Nanobody design against a bacterial type II toxin-antitoxin system RelE/ParE family toxin

Target: MHTIVETPVFMRSAKDARVTEAELDHIKDFLAHNPTAGDEMPGTGGARKVRFAARGKGKSGGYRVITFYSGEDIPVFLLDVYAKGEKIDLTQDEKNILRNILREIVETYRRTSS

Starting nanobody, numbered sequentially like the target: QVQLVESGGGLVQAGGSLRLSCAASGRTFIILYMGWFRQAPGKEREFVAVVNWVVDKTDYAHSVKGRFTISRDNAKNTVYLQMNSLKPEDTAVYYCAVGARDIRGGDVDYWGQGTQVTVSS

Predicted complex (target, then binder):
Amino acid sequence: MHTIVETPVFMRSAKDARVTEAELDHIKDFLAHNPTAGDEMPGTGGARKVRFAARGKGKSGGYRVITFYSGEDIPVFLLDVYAKGEKIDLTQDEKNILRNILREIVETYRRTSS
Amino acid sequence: QVQLVESGGGLVQAGGSLRLSCAASGRTFIILYMGWFRQAPGKEREFVAVVNWVVDKTDYAHSVKGRFTISRDNAKNTVYLQMNSLKPEDTAVYYCAVGARDIRGGDVDYWGQGTQVTVSS
Repeated sequence: MHTIVETPVFMRSAKDARVTEAELDHIKDFLAHNPTAGDEMPGTGGARKVRFAARGKGKSGGYRVITFYSGEDIPVFLLDVYAKGEKIDLTQDEKNILRNILREIVETYRRTSS
Repeated sequence: QVQLVESGGGLVQAGGSLRLSCAASGRTFIILYMGWFRQAPGKEREFVAVVNWVVDKTDYAHSVKGRFTISRDNAKNTVYLQMNSLKPEDTAVYYCAVGARDIRGGDVDYWGQGTQVTVSS
């Protein structure tokens, strides 16, 4: 079971997509026990896309959560979330930037927690 | 694919205050550092202030420490620069800057269009 860190972007996106508190609790609990769930996003250095069901709306499919997990000494980071049908296609430049961000997250977290 | 919109610039008398805002939109999950640079006429663009969202750590150029405060509204992806005790030498175009890496050395991924701050004596 791993610590879950909700990034500011994730929290805003969850509000915008109207993710309920019950849905959020499920997402966090599932990922705490399954940190490597989902599909790696190629070229990002470890970001993953994980699918979750949505409730009670005209939306089909549910949510996609963007996560990052690099090892046992680092929390699982929730980077973003969007409803199915709202595409997130990263350009190569955006993938390169994300890779740099993920490296910086690990370095910053270790520096402040030691 | 990040858009930055600055606001809050203007004309102010020396000793006065202004609050700049920079709202980020688009694929903002790729932003780790947000901050401000400024450029006076005939001078190079210089670092002013930065914040890192992972640990909420801030840093400032020496010339503005104690007078300027950077803060962040995470829910709005907006960074603020509170400028107090303004001096004529603070006159410049202020640019919002964001990046995946430390921006203090000018390694900036996206720049705003800039907002003019003019401090009269």

All structures and binding effects here are computational predictions, not experimental measurements.

Round 1. F29L/V55G shrinks side chains in the binder's CDR1 and CDR2. The starting design is the first template, and it cannot be placed reliably on the target, so its contacts are unknown. The variant is predicted to underperform it. Its placement is also uncertain, leaving the result unexplained.

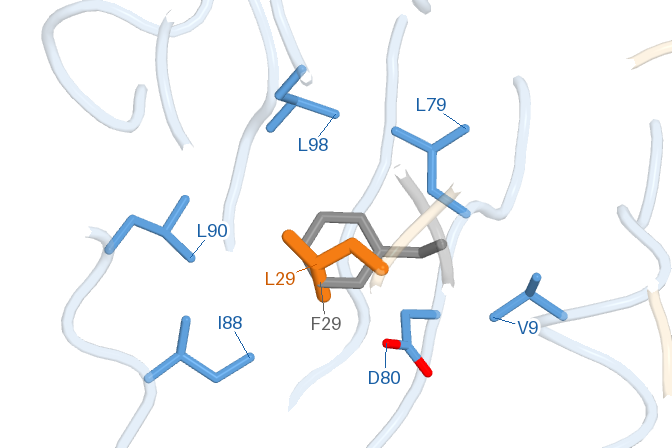
F29L near target V9, I88, L90 and L98, with the old side chain gray, the new one orange and target residues blue. Throughout, dashed lines are the polar contacts of just the one model drawn; the description keeps to bonds found in a majority of the models.

Round 2. V55L/A100R enlarges a CDR2 side chain and adds positive charge to CDR3, again with no known contacts to replace. Predicted binding worsens, and no dependable pose emerges.

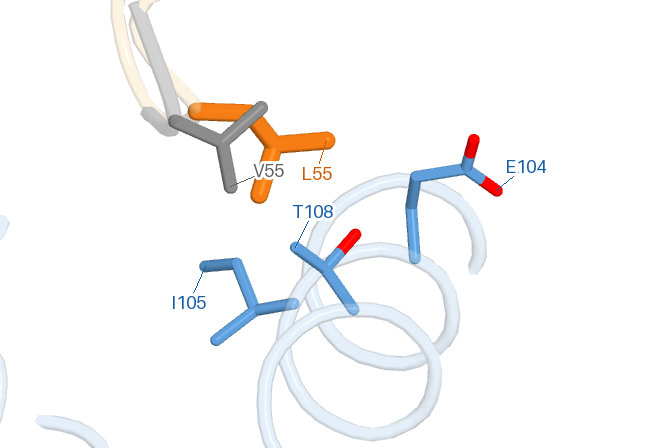
V55L near target E104, I105 and T108, with the old binder overlaid on the new pose.

Round 3. F29Y/N52R adds a hydroxyl to the CDR1 ring and a charge to CDR2. The model expects diminished binding, with the interface still undefined.

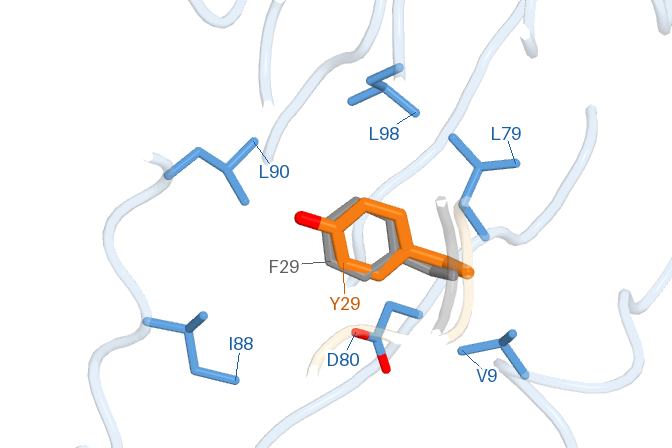
F29Y near target D80, I88, L90 and L98.

Round 4. L32M/D109Y makes a CDR1 side chain more flexible and swaps a CDR3 acid for an aromatic. By the model's reckoning, this binds more weakly than the template. Neither design docks convincingly enough to show why.

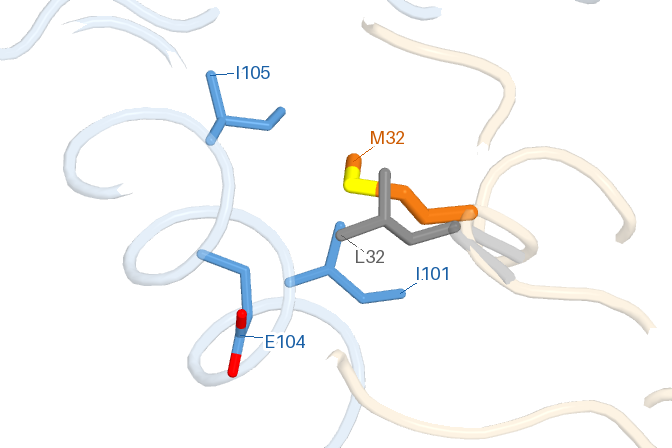
L32M near target I101, E104 and I105.

Round 5. I30L/R101G shifts a side-chain branch in CDR1 and removes a CDR3 arginine, neither with established contacts. The predicted effect is favorable, and the variant becomes the template. A credible pose appears, with binder L30 against E94, I97 and L98 on a target helix and binder G101 making no lasting contact. Leucine may fit this largely hydrophobic patch better than beta-branched isoleucine, though the edits are not separated.

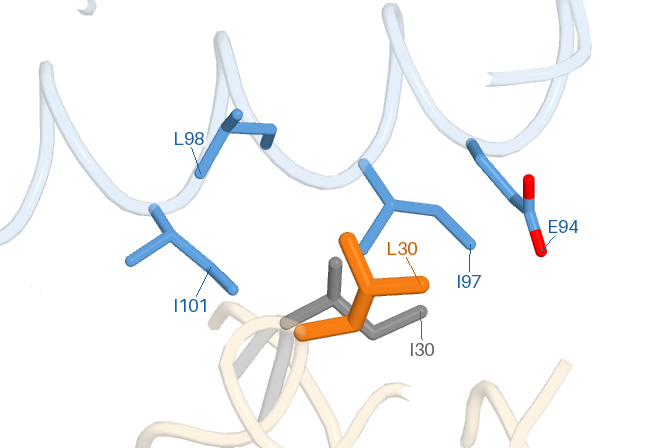
I30L near target E94, I97, L98 and I101.

Round 6. F29L/V54I alters a CDR1 ring resting on target D80, I88, L90 and L98, and a CDR2 valine touching target T108. The variant roughly matches the template in predicted binding and is not kept. Binder L29 retains only D80, I54 moves to target T7, and binder W53 trades target T7 and I105 for V9. The rearrangement in CDR2 may offset the lost ring.

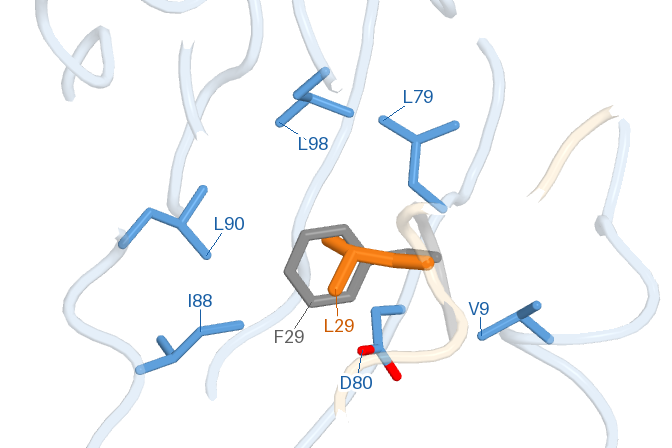
F29L near target D80, I88, L90 and L98.

Round 7. R27Y/L30F puts two aromatics into CDR1. Binder R27 forms a salt bridge with target E94, hydrogen-bonds to the D89 backbone and lies against L90, while binder L30 sits on the adjacent helix. Predicted binding worsens sharply, and the pose becomes unreliable. Tyrosine cannot supply the charge pair, and phenylalanine may crowd the helix; either could be responsible.

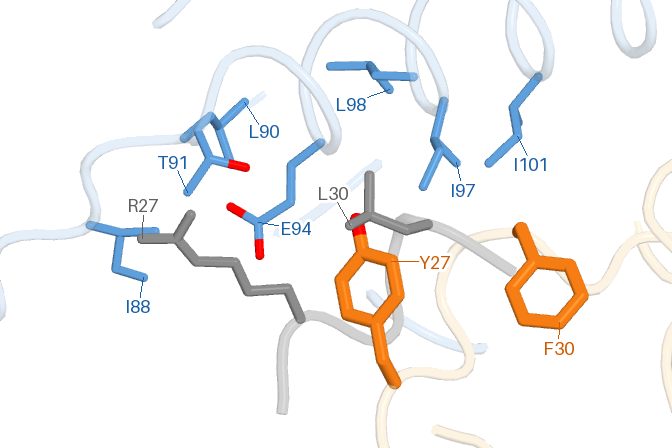
R27Y/L30F near target L90, E94, I97 and L98.

Round 8. V54I/G101R enlarges the valine touching target T108 and restores arginine where glycine has no stable partner. The model expects improved binding, and this becomes the template. Binder I54 meets target I105 and Y109, and R101 reaches target N100. Binder F29 gains target I66, while L32 loses target I101. Broader coverage of the helix may explain the gain. The pose survives arginine's return, which suggests that leucine 30 matters more than glycine 101 in establishing it.

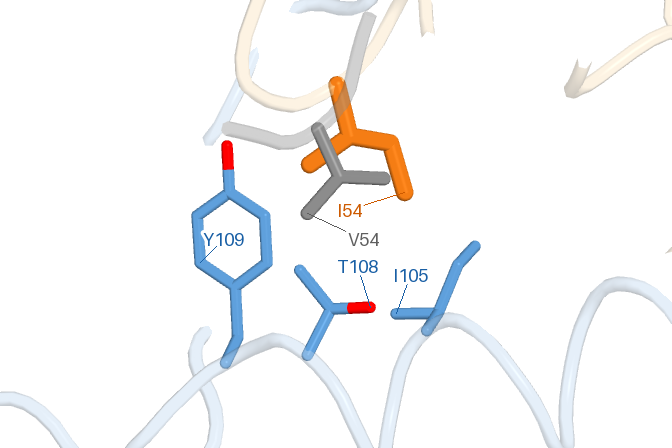
V54I near target I105, T108 and Y109.

Round 9. D102P/I103R changes two CDR3 residues with no persistent target contact. By the model's reckoning, the variant is a stronger binder, and it becomes the template. Neither new residue engages the target, but binder L32 gains target I101 and I105, and R101 gains target E104 as Y33 loses its hydrogen bond and packing there. The effect is probably indirect, perhaps through proline stiffening the loop or the shift in charge.

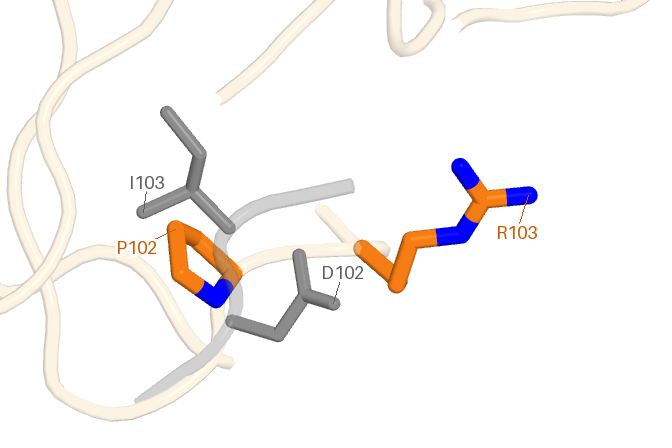
D102P/I103R, with no target residue close enough to draw.

Round 10. F29L/Y33W edits CDR1, where F29 spans target I66, D80, I88, L90 and L98, and Y33 only grazes target E104. The predicted effect is unfavorable. Binder L29 keeps just D80, and W33 finds no regular partner. Binder I54 gains target F77 and R101 leaves the similarly charged target R111, but these changes apparently cannot repay the lost hydrophobic packing.

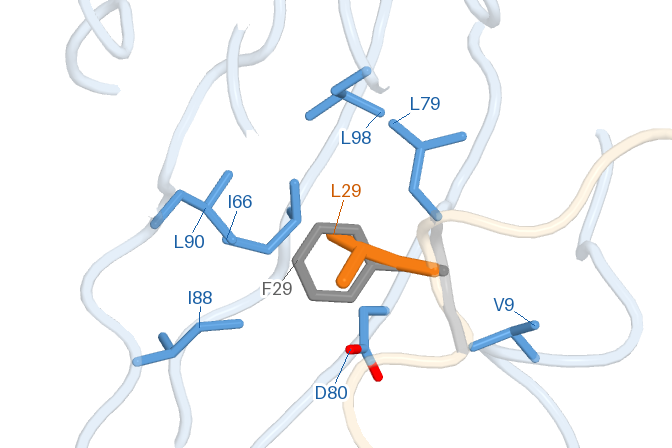
F29L near target I66, I88, L90 and L98.

Round 11. R27K/L30P replaces the arginine holding target D89, L90 and E94, and the leucine on target E94, I97 and L98. The variant is predicted to underperform the template by a wide margin, and it has no trustworthy pose. Lysine keeps the charge but lacks arginine's hydrogen-bonding geometry, while proline shortens the side chain and constrains the backbone. Either could unseat CDR1.

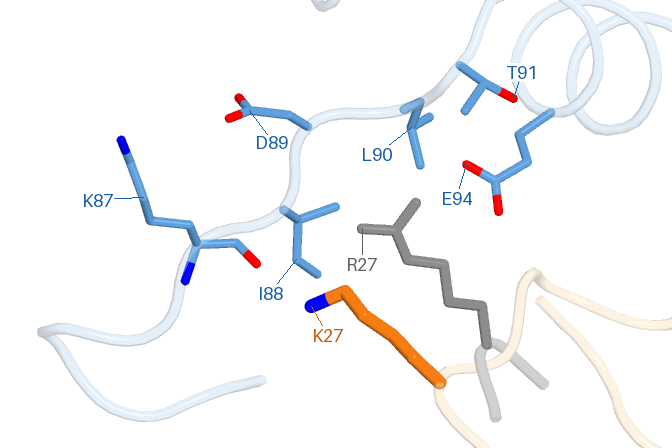
R27K near target D89, L90 and E94, with the variant overlaid on the earlier pose.

Round 12. F29L/D56G changes the ring between the target's strands, loop and helix, along with a CDR2 aspartate that has no sustained contact. Predicted binding worsens. Binder L29 again holds only target D80, G56 stays unengaged, and R101 moves away from target R111. Lost packing is a plausible cause, although glycine could also loosen CDR2.

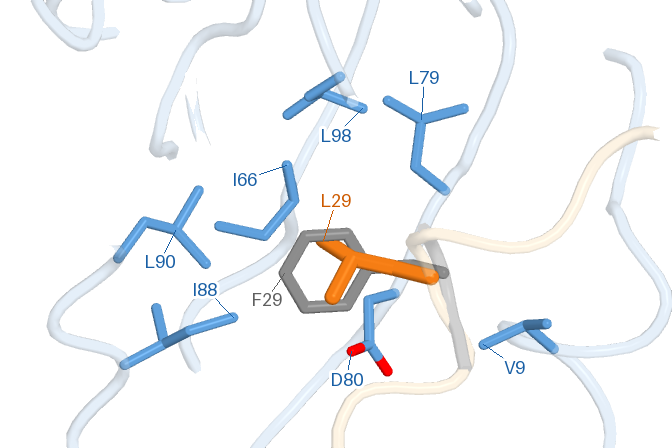
F29L near target I66, D80, L90 and L98.

Round 13. F29L/W53M replaces that same ring and a CDR2 tryptophan covering target T7, P8, F77 and I105. The model expects diminished binding. Binder L29 touches only target D80 and M53 merely brushes P8, while Y33 regains target E104. The smaller side chains probably leave too much hydrophobic surface uncovered.

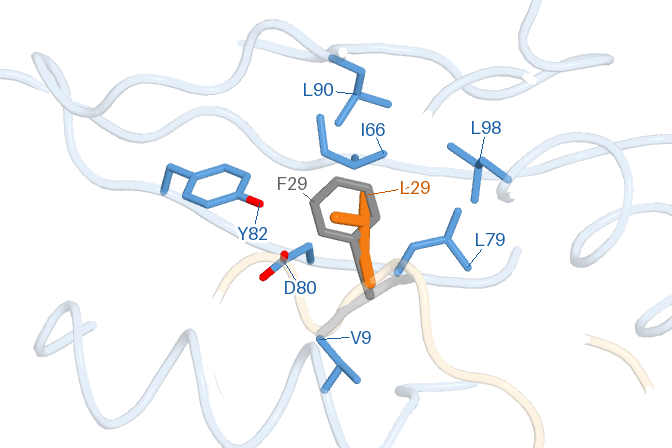
F29L near target I66, D80, L90 and L98.

Round 14. W53M/K57S pairs the same tryptophan edit with removal of a CDR2 lysine near the positive target R111. By the model's reckoning, this binds about as well as the template, which stays. Binder M53 again just skims target P8, and S57 has no stable contact. Binder K76 gains a backbone hydrogen bond with target R12, while R27 loses its packing on target L90. The new bond and reduced repulsion may balance the losses, so tryptophan appears replaceable here.

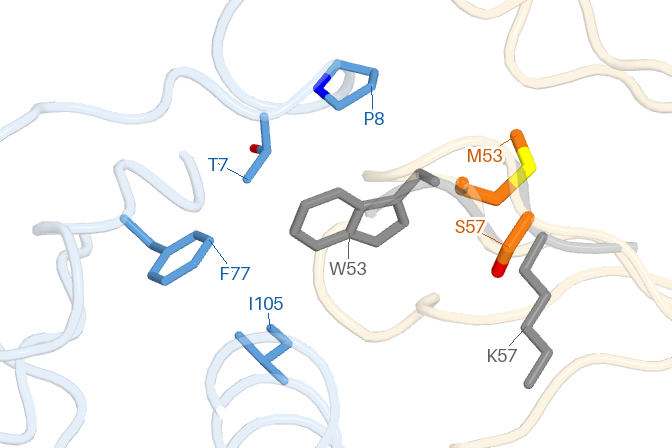
W53M/K57S near target T7, P8, F77 and I105.

Round 15. D56G/K57S removes adjacent CDR2 charges, the aspartate without a target partner and the lysine near target R111. The predicted effect is unfavorable. Neither replacement settles on the target, and binder R101 loses both its packing on target E104 and its proximity to R111. Removing repulsion is evidently not enough. Both D56G variants fall short, hinting that the aspartate supports the loop's shape.

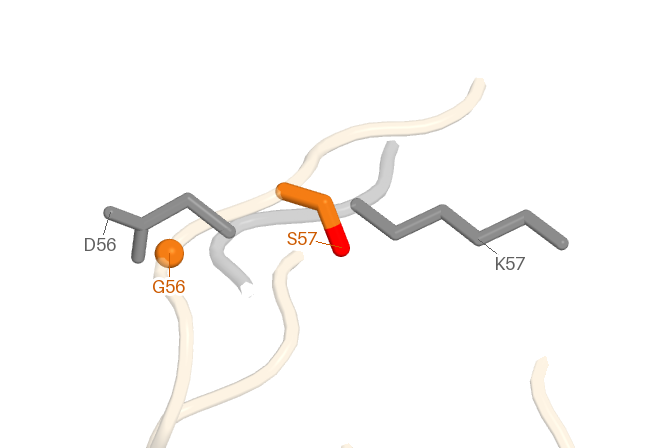
D56G/K57S, with no target residue close enough to draw.

Round 16. F29L/D109E combines the change to the CDR1 ring with lengthening of a CDR3 acid lying on target I97. The variant is predicted to underperform the template badly. Binder L29 keeps only target D80, while E109 still touches I97. Binder T28 gains target V9, Y33 hydrogen-bonds to target E104, and R101 leaves target R111. These contacts do not explain so large a drop.

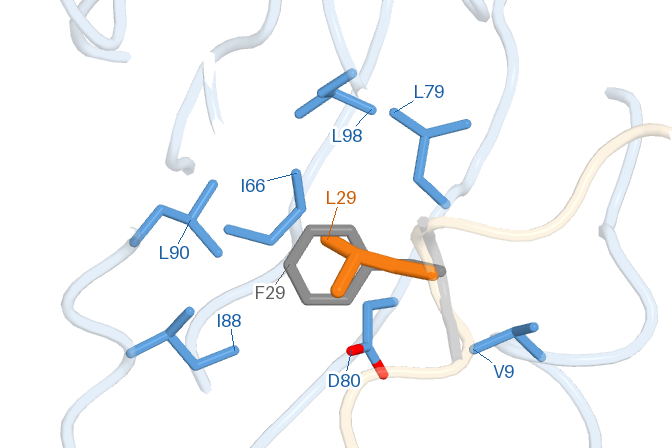
F29L near target V9, D80, L90 and L98.

Round 17. F29L/Y110S removes the CDR1 ring and a CDR3 ring that rests on target I97. Predicted binding worsens greatly. Binder L29 reaches target L79, D80 and L90, but S110 loses contact. Binder Q1 loses its backbone hydrogen bond with target E94, R27 its packing on L90, and L30 its contact with L98. Binder I54 and V55 gain target F77 and T108, respectively. The grip around target E94 to L98 seems to loosen, though neither edit is isolated.

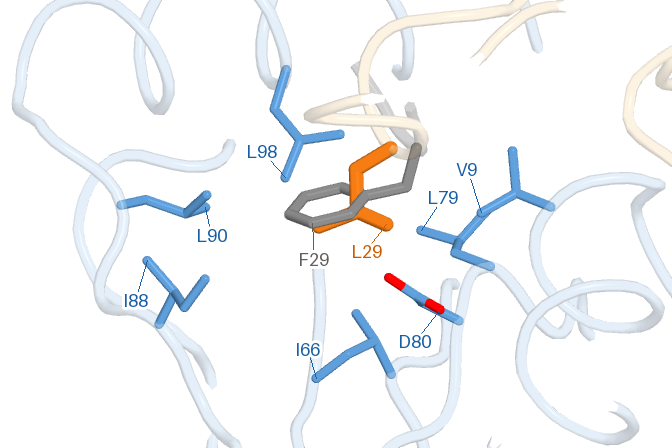
F29L near target L79, D80, L90 and L98.

The best design is the round 9 template, which differs from the start by I30L/V54I/D102P/I103R. It is predicted to bind far better than the start, with moderate confidence in the interface.

Final nanobody: QVQLVESGGGLVQAGGSLRLSCAASGRTFLILYMGWFRQAPGKEREFVAVVNWIVDKTDYAHSVKGRFTISRDNAKNTVYLQMNSLKPEDTAVYYCAVGARPRRGGDVDYWGQGTQVTVSS

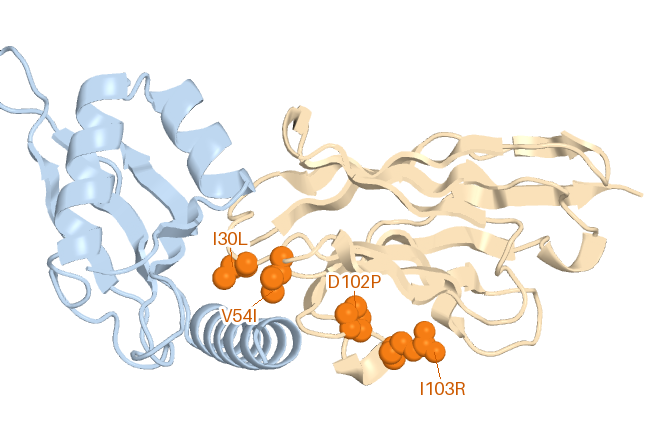
The final complex, with the target pale blue, the binder pale orange and side chains that differ from the start as orange spheres.

The predictions favor a binder that covers the target helix from E94 to T108 and anchors CDR1 beside it. That means arginine at binder position 27 for target E94 and the D89 backbone, phenylalanine at 29 for the hydrophobic patch of I66, I88, L90 and L98, and leucine at 30 for I97 and L98. Further along, binder L32 and I54 supply aliphatic packing around target I105, and W53 extends coverage to P8 and F77. In CDR3, A100 lies on target N100 and I101, R101 forms a salt bridge with target E104, and D109 and Y110 flank target I97. The D102P/I103R pair appears to help indirectly.

The predictions argue most strongly against changing binder positions 27 and 30 together, or combining F29L with D109E or Y110S. They also discourage D56G, and no F29L variant improves on its template. Binder K57 and R101 sit near the positive target R111, but easing that repulsion never comes with a predicted gain. Every round changes two residues, so these preferences for individual positions remain inferences.